# Substitutions in a minibinder for glucose-6-phosphate 1-epimerase

The target, glucose-6-phosphate 1-epimerase: MVGDKKKPPTLDVTAAETPSSHATLTQSSDRVTLSHPSGASATILLYGATVISWTAHGREQLWLSTASALDGSRAVRGGIPLVFPVFGPPQAGTAAEKLPQHGFARTTRWELLGRTEAETAGDLNICVDFGLDSRSLDEETRAKWGGEFGLIYSVTLTSSTLETKMVVQNAGSGESAAFDFNVLFHTYLRVPDVEAIGIKGLNSLTYRDKTLGNTEHNESSTTLRITSQTDRVYRSAPDEIAIVDASASDKPLFTVTKVGLKDVVIWNPHAEGAEKIADWQPKDGWKEMVCVEAGSVAEWQTLEAGATWEGGVVHKAHL

The starting binder, 64 residues long: MSSKDFFVEYYFEKLKKKYKNEPDLVRAFRIVYEMAKSGEISIQYYLKLLRKLRKRFRRRKRRR

This is the structural model for those sequences.
């Protein structure tokens, strides 16, 4: 008998007439779903603590490749993968040299720690925390990087925002236990037409352009347009980045607000780039996404033994 | 200290700071914290109890 699953035919009509006054958390063996009274929602896989869906205003706000397996066999292509402790391919001669591109956080199962108090008003909003520490890594990964660490990842859902926050602790002892790290929230924003959007807040910044041999350039545009493959690391970016519909009088689509993070990466593979990515489907999906990735990745951050660092991103979805 | 101790310490320090003007509530948090620190309860149950204490406090505050 499946007692918990089966409800009476008089399914809770009176409960439907009493709108939910609080947010809820639902857990399965591999994921967490957050539900807000407004109808906003988020889904987080325990694998990589990866947000794979965020809805607000009746719409999905993130892009996710339909080729993502979502079974923990490989990093998710889409959503909000977490980059730690290295951004990009690791460099020879660094402590991270043996790690895979973007490190291990997005390819490791995290522990659900539980629901916590949201910093924003009342019981209407919800925050969930996930934990990963150096002792929970598999032997292969531990052999590749020697930092003793603890991570707490917090996802907070409101009616119109999704906040992602990381706390990094150096759990080591003594001066030789200091480690360098990168950290980044690899957010795939869903947009109606990537070539019609504009990105504001990047004017006058120095950026490194991967499509131009990692050479450095200055952003002269007040509003950045995506017209070709774009892969740029903007150093020392302002805390607030706006994404607008430039074809609709700069109607706001998103506001991305970073806290404690230094840099922003803008990425869209465009048609030719998407063709080269094996786990990218549909192949024209590049038209409906842009990555706006807040992080600290242009330079290593050093964390001394016993010290703690924190940083995060508030993603706001506009109507 | 181990990373598990970090998780337990982090939540207690965060709540202690947030409720610095509510000494009775902080004392209740400390009791639960000591149980988690000793390993008597899991981290997940620790967070659940902390939330229950906050909920009870809010109910009492409404009576005033």
């Amino acid at each position: 008998m499946v007692g918990d699953k089966k409800k009476p035919p008089t399914l809770d009509v009176t409960a439907a007439e009493t709108p939910s006054s609080h947010a809820t958390l639902t857990q399965s063996s591999d994921r967490v779903t957050l539900s807000h009274p407004s109808g906003a929602s988020a889904t987080i896989l325990l694998y990589g603590a990866t947000v794979i869906s965020w809805t607000a205003h009746g719409r999905e706000q993130l892009w996710l490749s339909t080729a993502s397996a979502l079974d923990g066999s490989r990093a998710v292509r889409g959503g909000i993968p977490l980059v730690f402790p290295v951004f990009g391919p690791p460099q020879a001669g660094t402590a991270a040299e043996k790690l895979p591109q973007h490190g291990f956080a997005r390819t490791t199962r995290w522990e659900l720690l539980g629901r916590t108090e949201a910093e924003t008003a009342g019981d209407l909003n919800i925050c969930v925390d996930f934990g990963l520490d150096s002792r929970s890594l598999d032997e292969e990964t531990r052999a590749k990087w020697g930092g003793e660490f603890g991570l707490i990842y917090s996802v907070t859902l409101t009616s119109s925002t999704l906040e992602t926050k990381m706390v990094v602790q150096n759990a080591g002892s003594g001066e030789s236990a200091a480690f360098d790290f990168n950290v980044l929230f690899h957010t795939y924003l869903r947009v109606p037409d990537v070539e019609a959007i504009g990105i504001k807040g990047l004017n006058s910044l120095t950026y490194r352009d991967k499509t131009l041999g990692n050479t450095e350039h200055n952003e002269s545009s007040t509003t950045l347009r995506i017209t070709s493959q774009t892969d740029r690391v903007y150093r020392s970016a302002p805390d607030e980045i706006a994404i607008v519909d430039a074809s609709a009088s700069d109607k706001p689509l998103f506001t991305v607000t970073k806290v404690g993070l230094k840099d922003v990466v803008i990425w869209n593979p465009h048609a030719e780039g998407a063709e080269k990515i094996a786990d990218w489907q549909p192949k024209d999906g590049w038209k409906e996404m842009v990555c706006v990735e807040a992080g600290s990745v242009a330079e290593w951050q050093t964390l001394e033994a016993g010290a703690t660092w924190e940083g995060g991103v508030v993603h706001k979805a506009h109507l | 200290m181990s990373s598990k101790d970090f998780f337990v310490e982090y939540y207690f320090e965060k709540l202690k700071k947030k409720y610095k003007n509510e000494p009775d509530l902080v004392r209740a948090f400390r009791i639960v914290y000591e149980m988690a620190k000793s390993g008597e309860i899991s981290i997940q149950y620790y967070l659940k109890l902390l939330r229950k204490l906050r909920k009870r406090f809010r109910r009492r505050k409404r009576r005033r």

The site lies mostly on target strands, where nonpolar Leu113, Ile152 and Val167 sit among charged residues such as Glu111, Asp129 and Asp133. The binder meets it with helices 1 and 3.

All structures and binding effects here are computed predictions, not measurements. Each round makes substitutions in the reference, the best binder so far, and is judged against it.

## Phe6Leu

What happens when leucine replaces Phe6, which in helix 1 rests on the target's Gly150, Ile152 and Gln169?

The variant scores above the starting binder and becomes the reference. Leu6 touches target Ala171 instead, while binder Phe7 gains contact with Gly150 and Leu151, and binder Gln44 hydrogen-bonds to Glu111. The smaller side chain may let its aromatic neighbor settle against the strand.

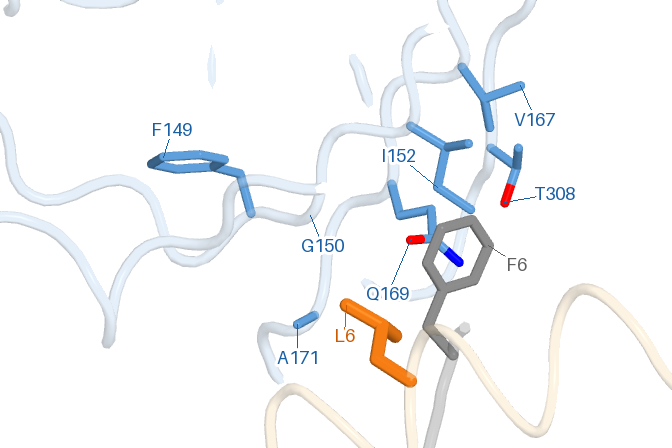
Phe6Leu near target Gly150, Ile152, Gln169 and Ala171, with the old side chain gray, the new one orange and target residues blue. These views use one predicted model apiece and draw its polar contacts as dashes; some don't hold up in repeat predictions, and the text doesn't count them.

## Met1Asp/Lys4Arg/Ile43Tyr/Leu47Phe

Binder Met1 grazes target Arg135, Lys4 pairs with Glu111, and Ile43 and Leu47 in helix 3 lie on Leu113. How do an acid, an arginine and two rings fare in their places?

The calculation disfavors them. Asp1 and Arg4 find no lasting partner. Both rings touch more of the target, but binder Gln44 loses its hydrogen bonds to Glu111 and the Leu112 backbone. The added bulk may disturb those bonds, though no single substitution can be blamed.

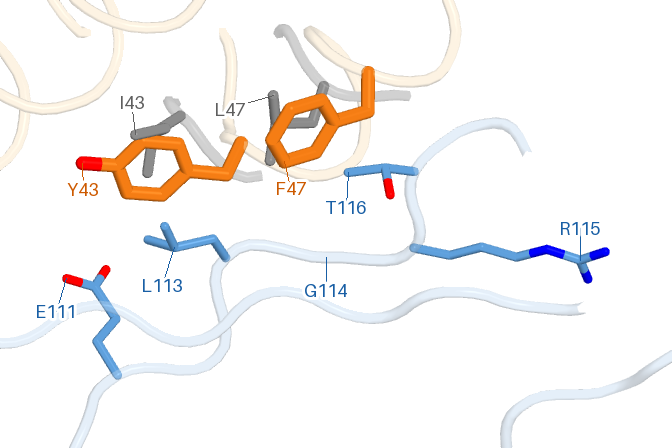
Leu47Phe and Ile43Tyr beside target Glu111, Leu113, Gly114 and Thr116.

## Arg64Gln

Does it matter if the binder's terminal Arg64, which has no stable hold on the target, becomes glutamine?

The substitution is predicted to be harmless, and the reference stays. Gln64 is equally unengaged, so this charge seems dispensable.

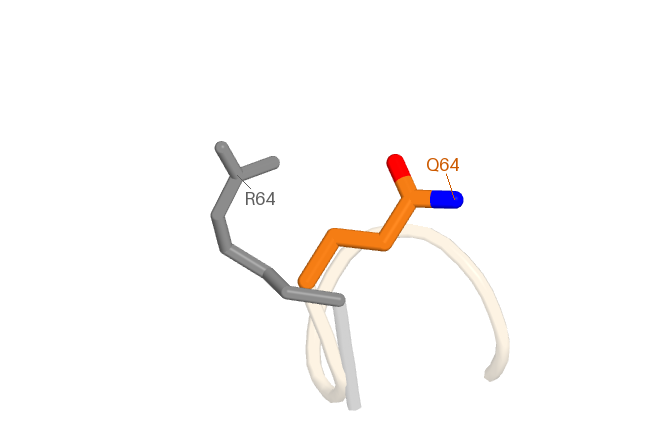
Arg64Gln, with the old binder laid onto the new pose and no target residue close enough to draw.

## Ser3Ala

Ser3, early in helix 1, touches and hydrogen-bonds to target Asp133. What does removing its hydroxyl do?

The variant scores level with the reference and is not kept. Ala3 still touches Asp133 without the bond, which may be worth little because water can supply a similar one.

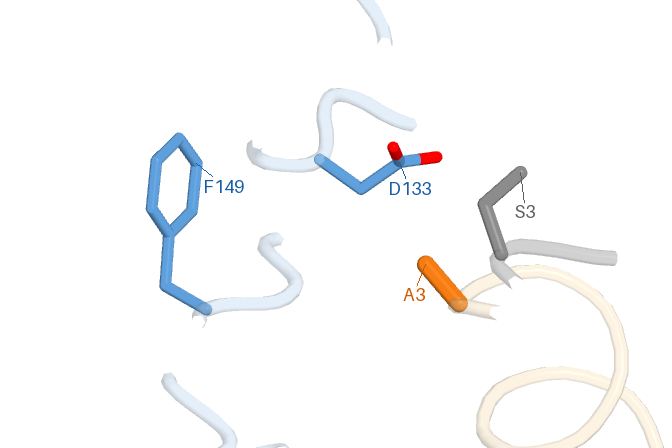
Ser3Ala beside target Asp133 and Phe149.

## Met1Pro/Phe7His/Leu47Lys/Arg54Glu

Binder Phe7 spans target Leu113, Gly131 and Gly150 through Ile152; Leu47 touches Leu113, Arg54 touches Glu117, and Met1 brushes Arg135. What follows from changing all four?

The result is far inferior by the score. His7 hydrogen-bonds to Asp129 but covers less of the strands, and Lys47 leaves Leu113 to bond with Asp129 and the Gly114 backbone. Pro1 touches Ala171, while Glu54 loses contact with the like-charged Glu117. The new polar bonds probably cannot repay the lost nonpolar packing.

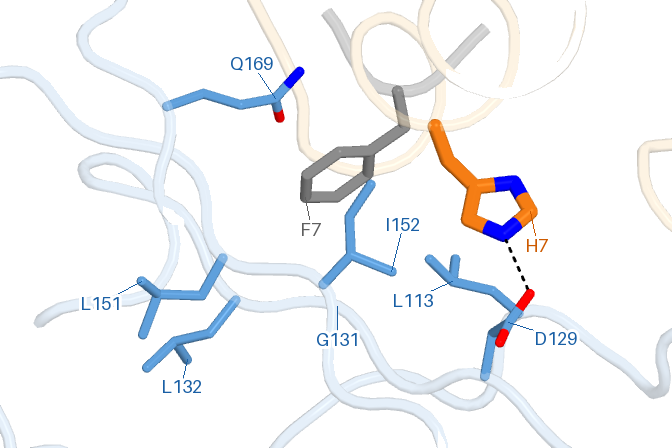
Phe7His among target Leu113, Asp129, Gly131 and Ile152.

## Tyr10Gln/Leu47Ile/Arg51Tyr/Arg58Met

Binder Tyr10 covers target Ile152 and Val167, and Leu47 meets Leu113. Along helix 3, Arg51 lies against Arg115 and Thr116, and Arg58 pairs with Glu117. How does replacing them turn out?

The set is expected to hurt. The binder shifts, Gln10 only skims the nonpolar patch, and Met58 loses the salt bridge. Ile47 retains Leu113, and Tyr51 trades a like-charge encounter for a hydrogen bond to Arg115, but the losses apparently weigh more.

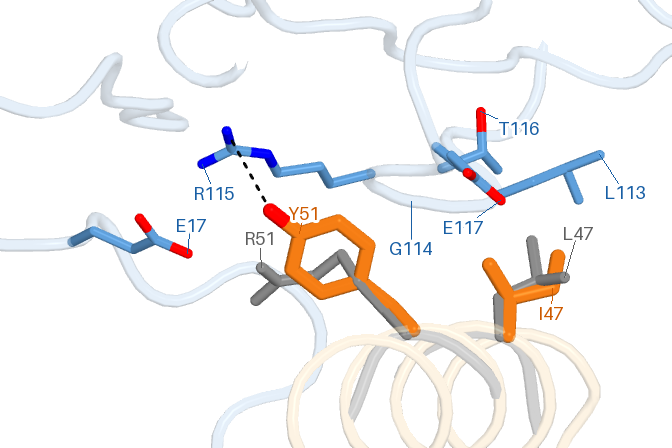
Arg51Tyr and Leu47Ile near target Leu113, Arg115 and Thr116, with the old binder laid onto the new pose.

## Tyr45Arg/Lys48Leu/Arg54Gln/Arg60Trp

Of these four helix 3 residues, only Arg54 keeps contact with the target, at Glu117. What comes of substituting them together?

The calculation favors the combination, which becomes the reference. Gln54 still touches Glu117 and the other three remain unengaged, so the contacts do not explain the gain. None can be credited alone.

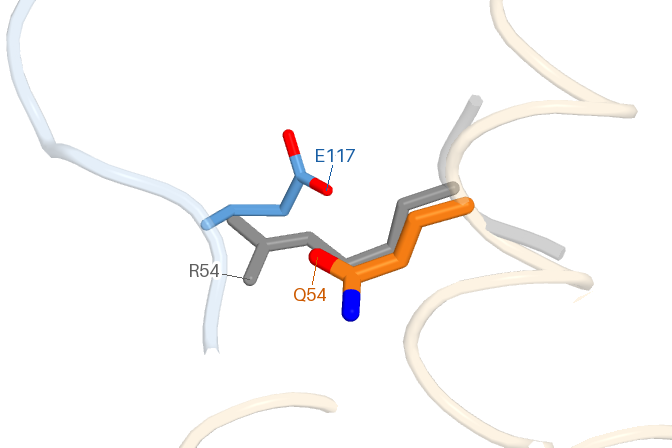
Arg54Gln beside target Glu117.

## Leu6His/Tyr11Lys/Lys14Met/Ile43Phe

Binder Leu6 meets target Gln169 and Ala171, while Tyr11 lies on Leu113 and Ile152 and hydrogen-bonds to Asp129. Lys14 sits near the like-charged Lys165, and Ile43 touches Leu113. How does the binder respond to these replacements?

It scores far below the reference. The pose shifts, with His6 moving to Asp133 and Arg135, and Lys11 forming a salt bridge to Asp129 but leaving Leu113. Met14 reaches Ile152 and Val167, and Phe43 stays on Leu113. Losing the tyrosine ring and the leucine's seat may unsettle helix 1.

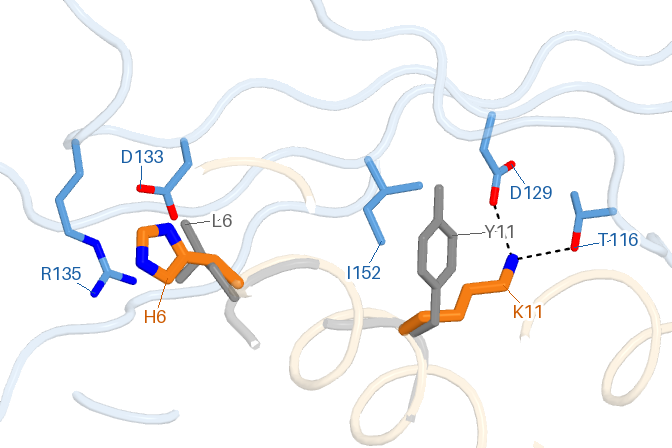
Tyr11Lys and Leu6His near target Asp129, Asp133, Arg135 and Ile152, with the old binder laid onto the new pose.

## Leu47Asn

Binder Leu47 rests on target Leu113 and Gly114. What does a polar side chain of similar size do here?

Asparagine is predicted to be harmful. It hydrogen-bonds to the Leu113 backbone but gives up the packing, the pose shifts, and binder Phe7 loses Gly131 and Gly150. This lone substitution suggests that leucine's nonpolar fit helps position the whole binder.

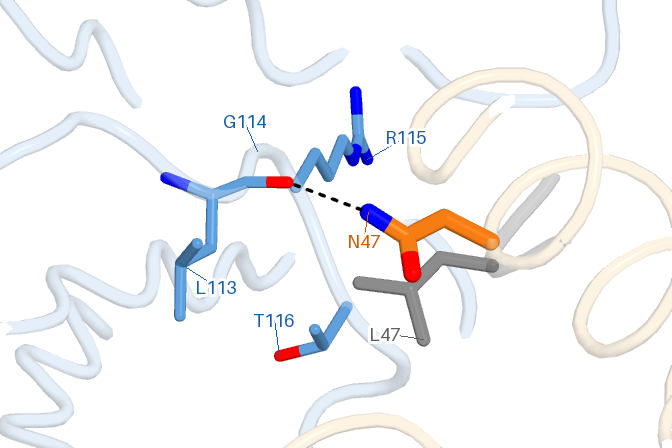
Leu47Asn beside target Leu113 and Gly114, with the old binder laid onto the new pose.

## Tyr11Val/Gln44Arg/Leu47Trp/Arg58Lys

Binder Tyr11 and Leu47 share target Leu113, Gln44 bonds to Glu111 and the Leu112 backbone, and Arg58 pairs with Glu117. What if the first shrinks, the next two grow and the last becomes lysine?

The calculation strongly disfavors the variant. It yields no reliable placement, so new contacts cannot be read. A gap at position 11 and crowding at 44 and 47 are plausible causes.

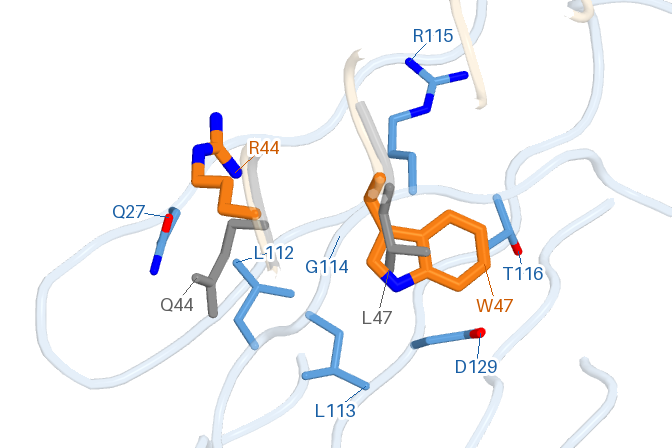
Leu47Trp and Gln44Arg near target Leu112, Leu113 and Gly114, with the variant laid onto the earlier design's pose.

## Ala28Gln

What does glutamine do in place of Ala28, a helix 2 residue with no regular target contact?

The score is about the same, and the reference stands. Gln28 touches target Thr10 and hydrogen-bonds to the backbone of Pro9 and Leu11. This stretch near the target's N-terminus may be too mobile to reward contact.

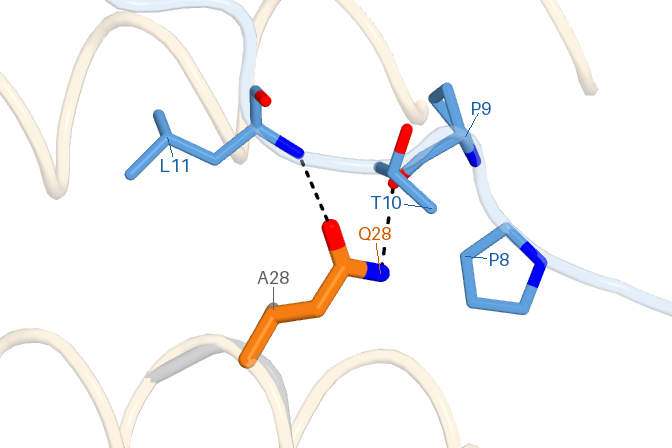
Ala28Gln beside target Pro9, Thr10 and Leu11, with the old binder laid onto the new pose.

## Ser3Asn/Tyr10Asp/Tyr11Val/Gln44Arg

Both binder tyrosines lie on target Ile152, while Ser3 bonds to Asp133 and Gln44 to Glu111 and Leu112. How does exchanging all four play out?

It is expected to hurt badly. No trustworthy pose emerges. Removing two rings and bringing an acid to the nonpolar patch probably contributes, though Gln44Arg may too.

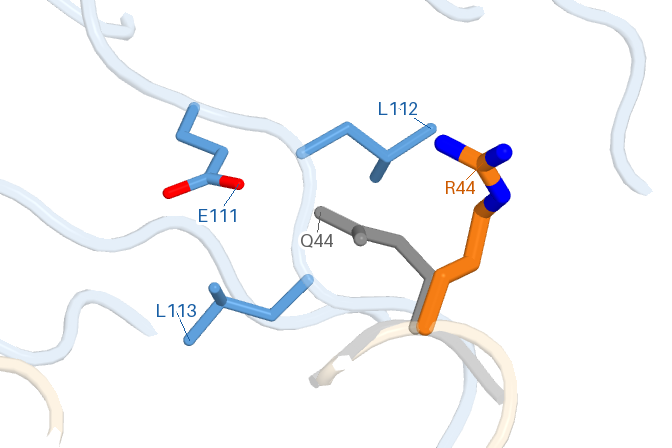
Gln44Arg near target Glu111, Leu112 and Leu113, with the variant laid onto the earlier design's pose.

## Ser3Ala

Binder Ser3 still hydrogen-bonds to target Asp133. How does alanine fare in the current reference?

It is again predicted to be harmless, and is not adopted. Ala3 keeps the contact without the bond, further evidence that the hydroxyl is optional.

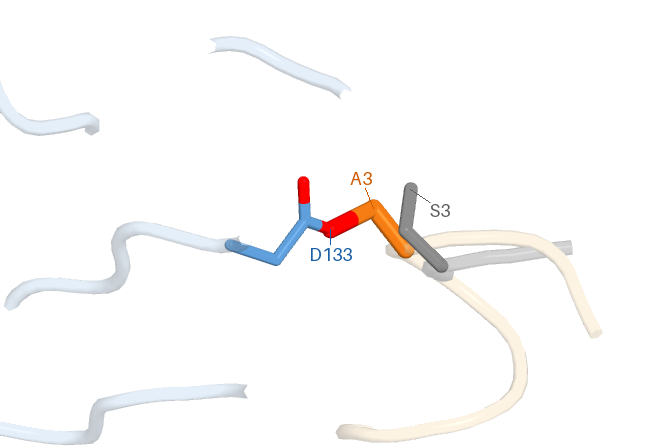
Ser3Ala beside target Asp133, with the old binder laid onto the new pose.

## Ser3Asp/Gln44Arg/Arg51Tyr/Arg58Tyr

Binder Ser3 and Gln44 bond to target Asp133 and Glu111 respectively, and both arginines form salt bridges with Glu117. What does rearranging the charges do?

The variant is much inferior by the score. It takes a different pose, with Asp3 pairing with Arg135, Arg44 with Glu111 and Asp133, and Tyr51 moving to Ile152 and Val167. Tyr58 finds no partner. The new salt bridges seem a poor exchange for the former arrangement.

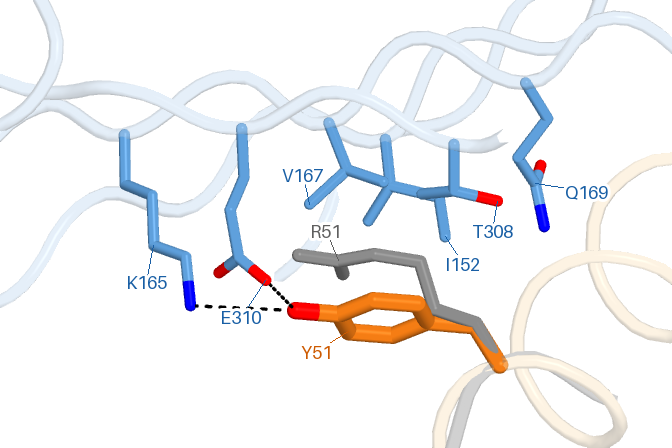
Arg51Tyr near target Ile152, Lys165, Val167 and Glu310, with the old binder laid onto the new pose.

## Asp24Asn

Asp24 in helix 2 has no persistent target partner. Does neutralizing it make a difference?

The calculation shows no real preference, so the reference remains. Asn24 is also unengaged, which probably explains the tie.

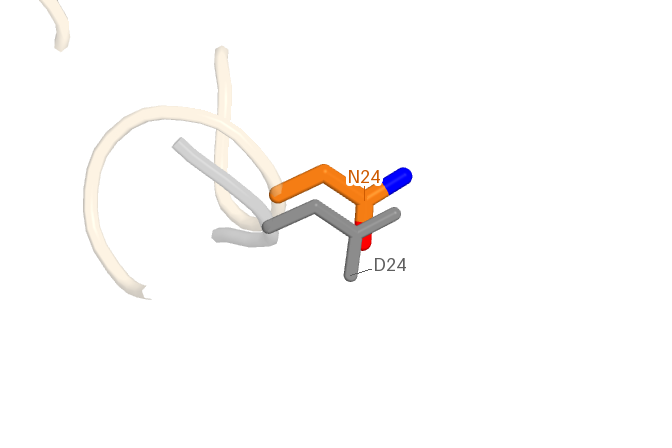
Asp24Asn, with no target residue close enough to draw.

## The resulting binder

The best design carries Phe6Leu and Tyr45Arg/Lys48Leu/Arg54Gln/Arg60Trp. It scores far above the start and has a confidently predicted interface.

Its sequence: MSSKDLFVEYYFEKLKKKYKNEPDLVRAFRIVYEMAKSGEISIQRYLLLLRKLQKRFRRWKRRR

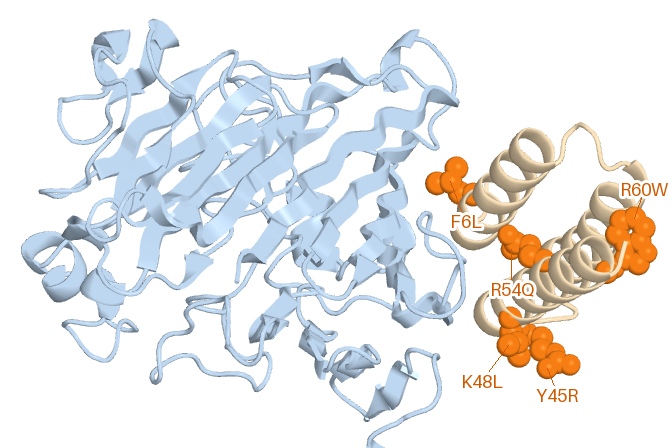
The final complex, with the target pale blue, the binder pale orange and side chains that differ from the start as orange spheres.

The predictions favor nonpolar coverage of target Leu113, Ile152 and Val167, supplied by rings at binder positions 7, 10 and 11 and aliphatic side chains at 43 and 47. Single substitutions support leucine over phenylalanine at 6 and over asparagine at 47; the other preferences are inferred from grouped changes.

Around that core, the favored design keeps hydrogen bonds from Tyr11 to target Asp129 and from Gln44 to Glu111 and Leu112, with Arg51 and Arg58 pairing with Glu117. Binder positions 3, 24, 28 and 64 tolerate the single substitutions tried. The predictions argue against trading core packing for polar bonds, and against added bulk at 43, 44 or 47, which appears only in disfavored combinations.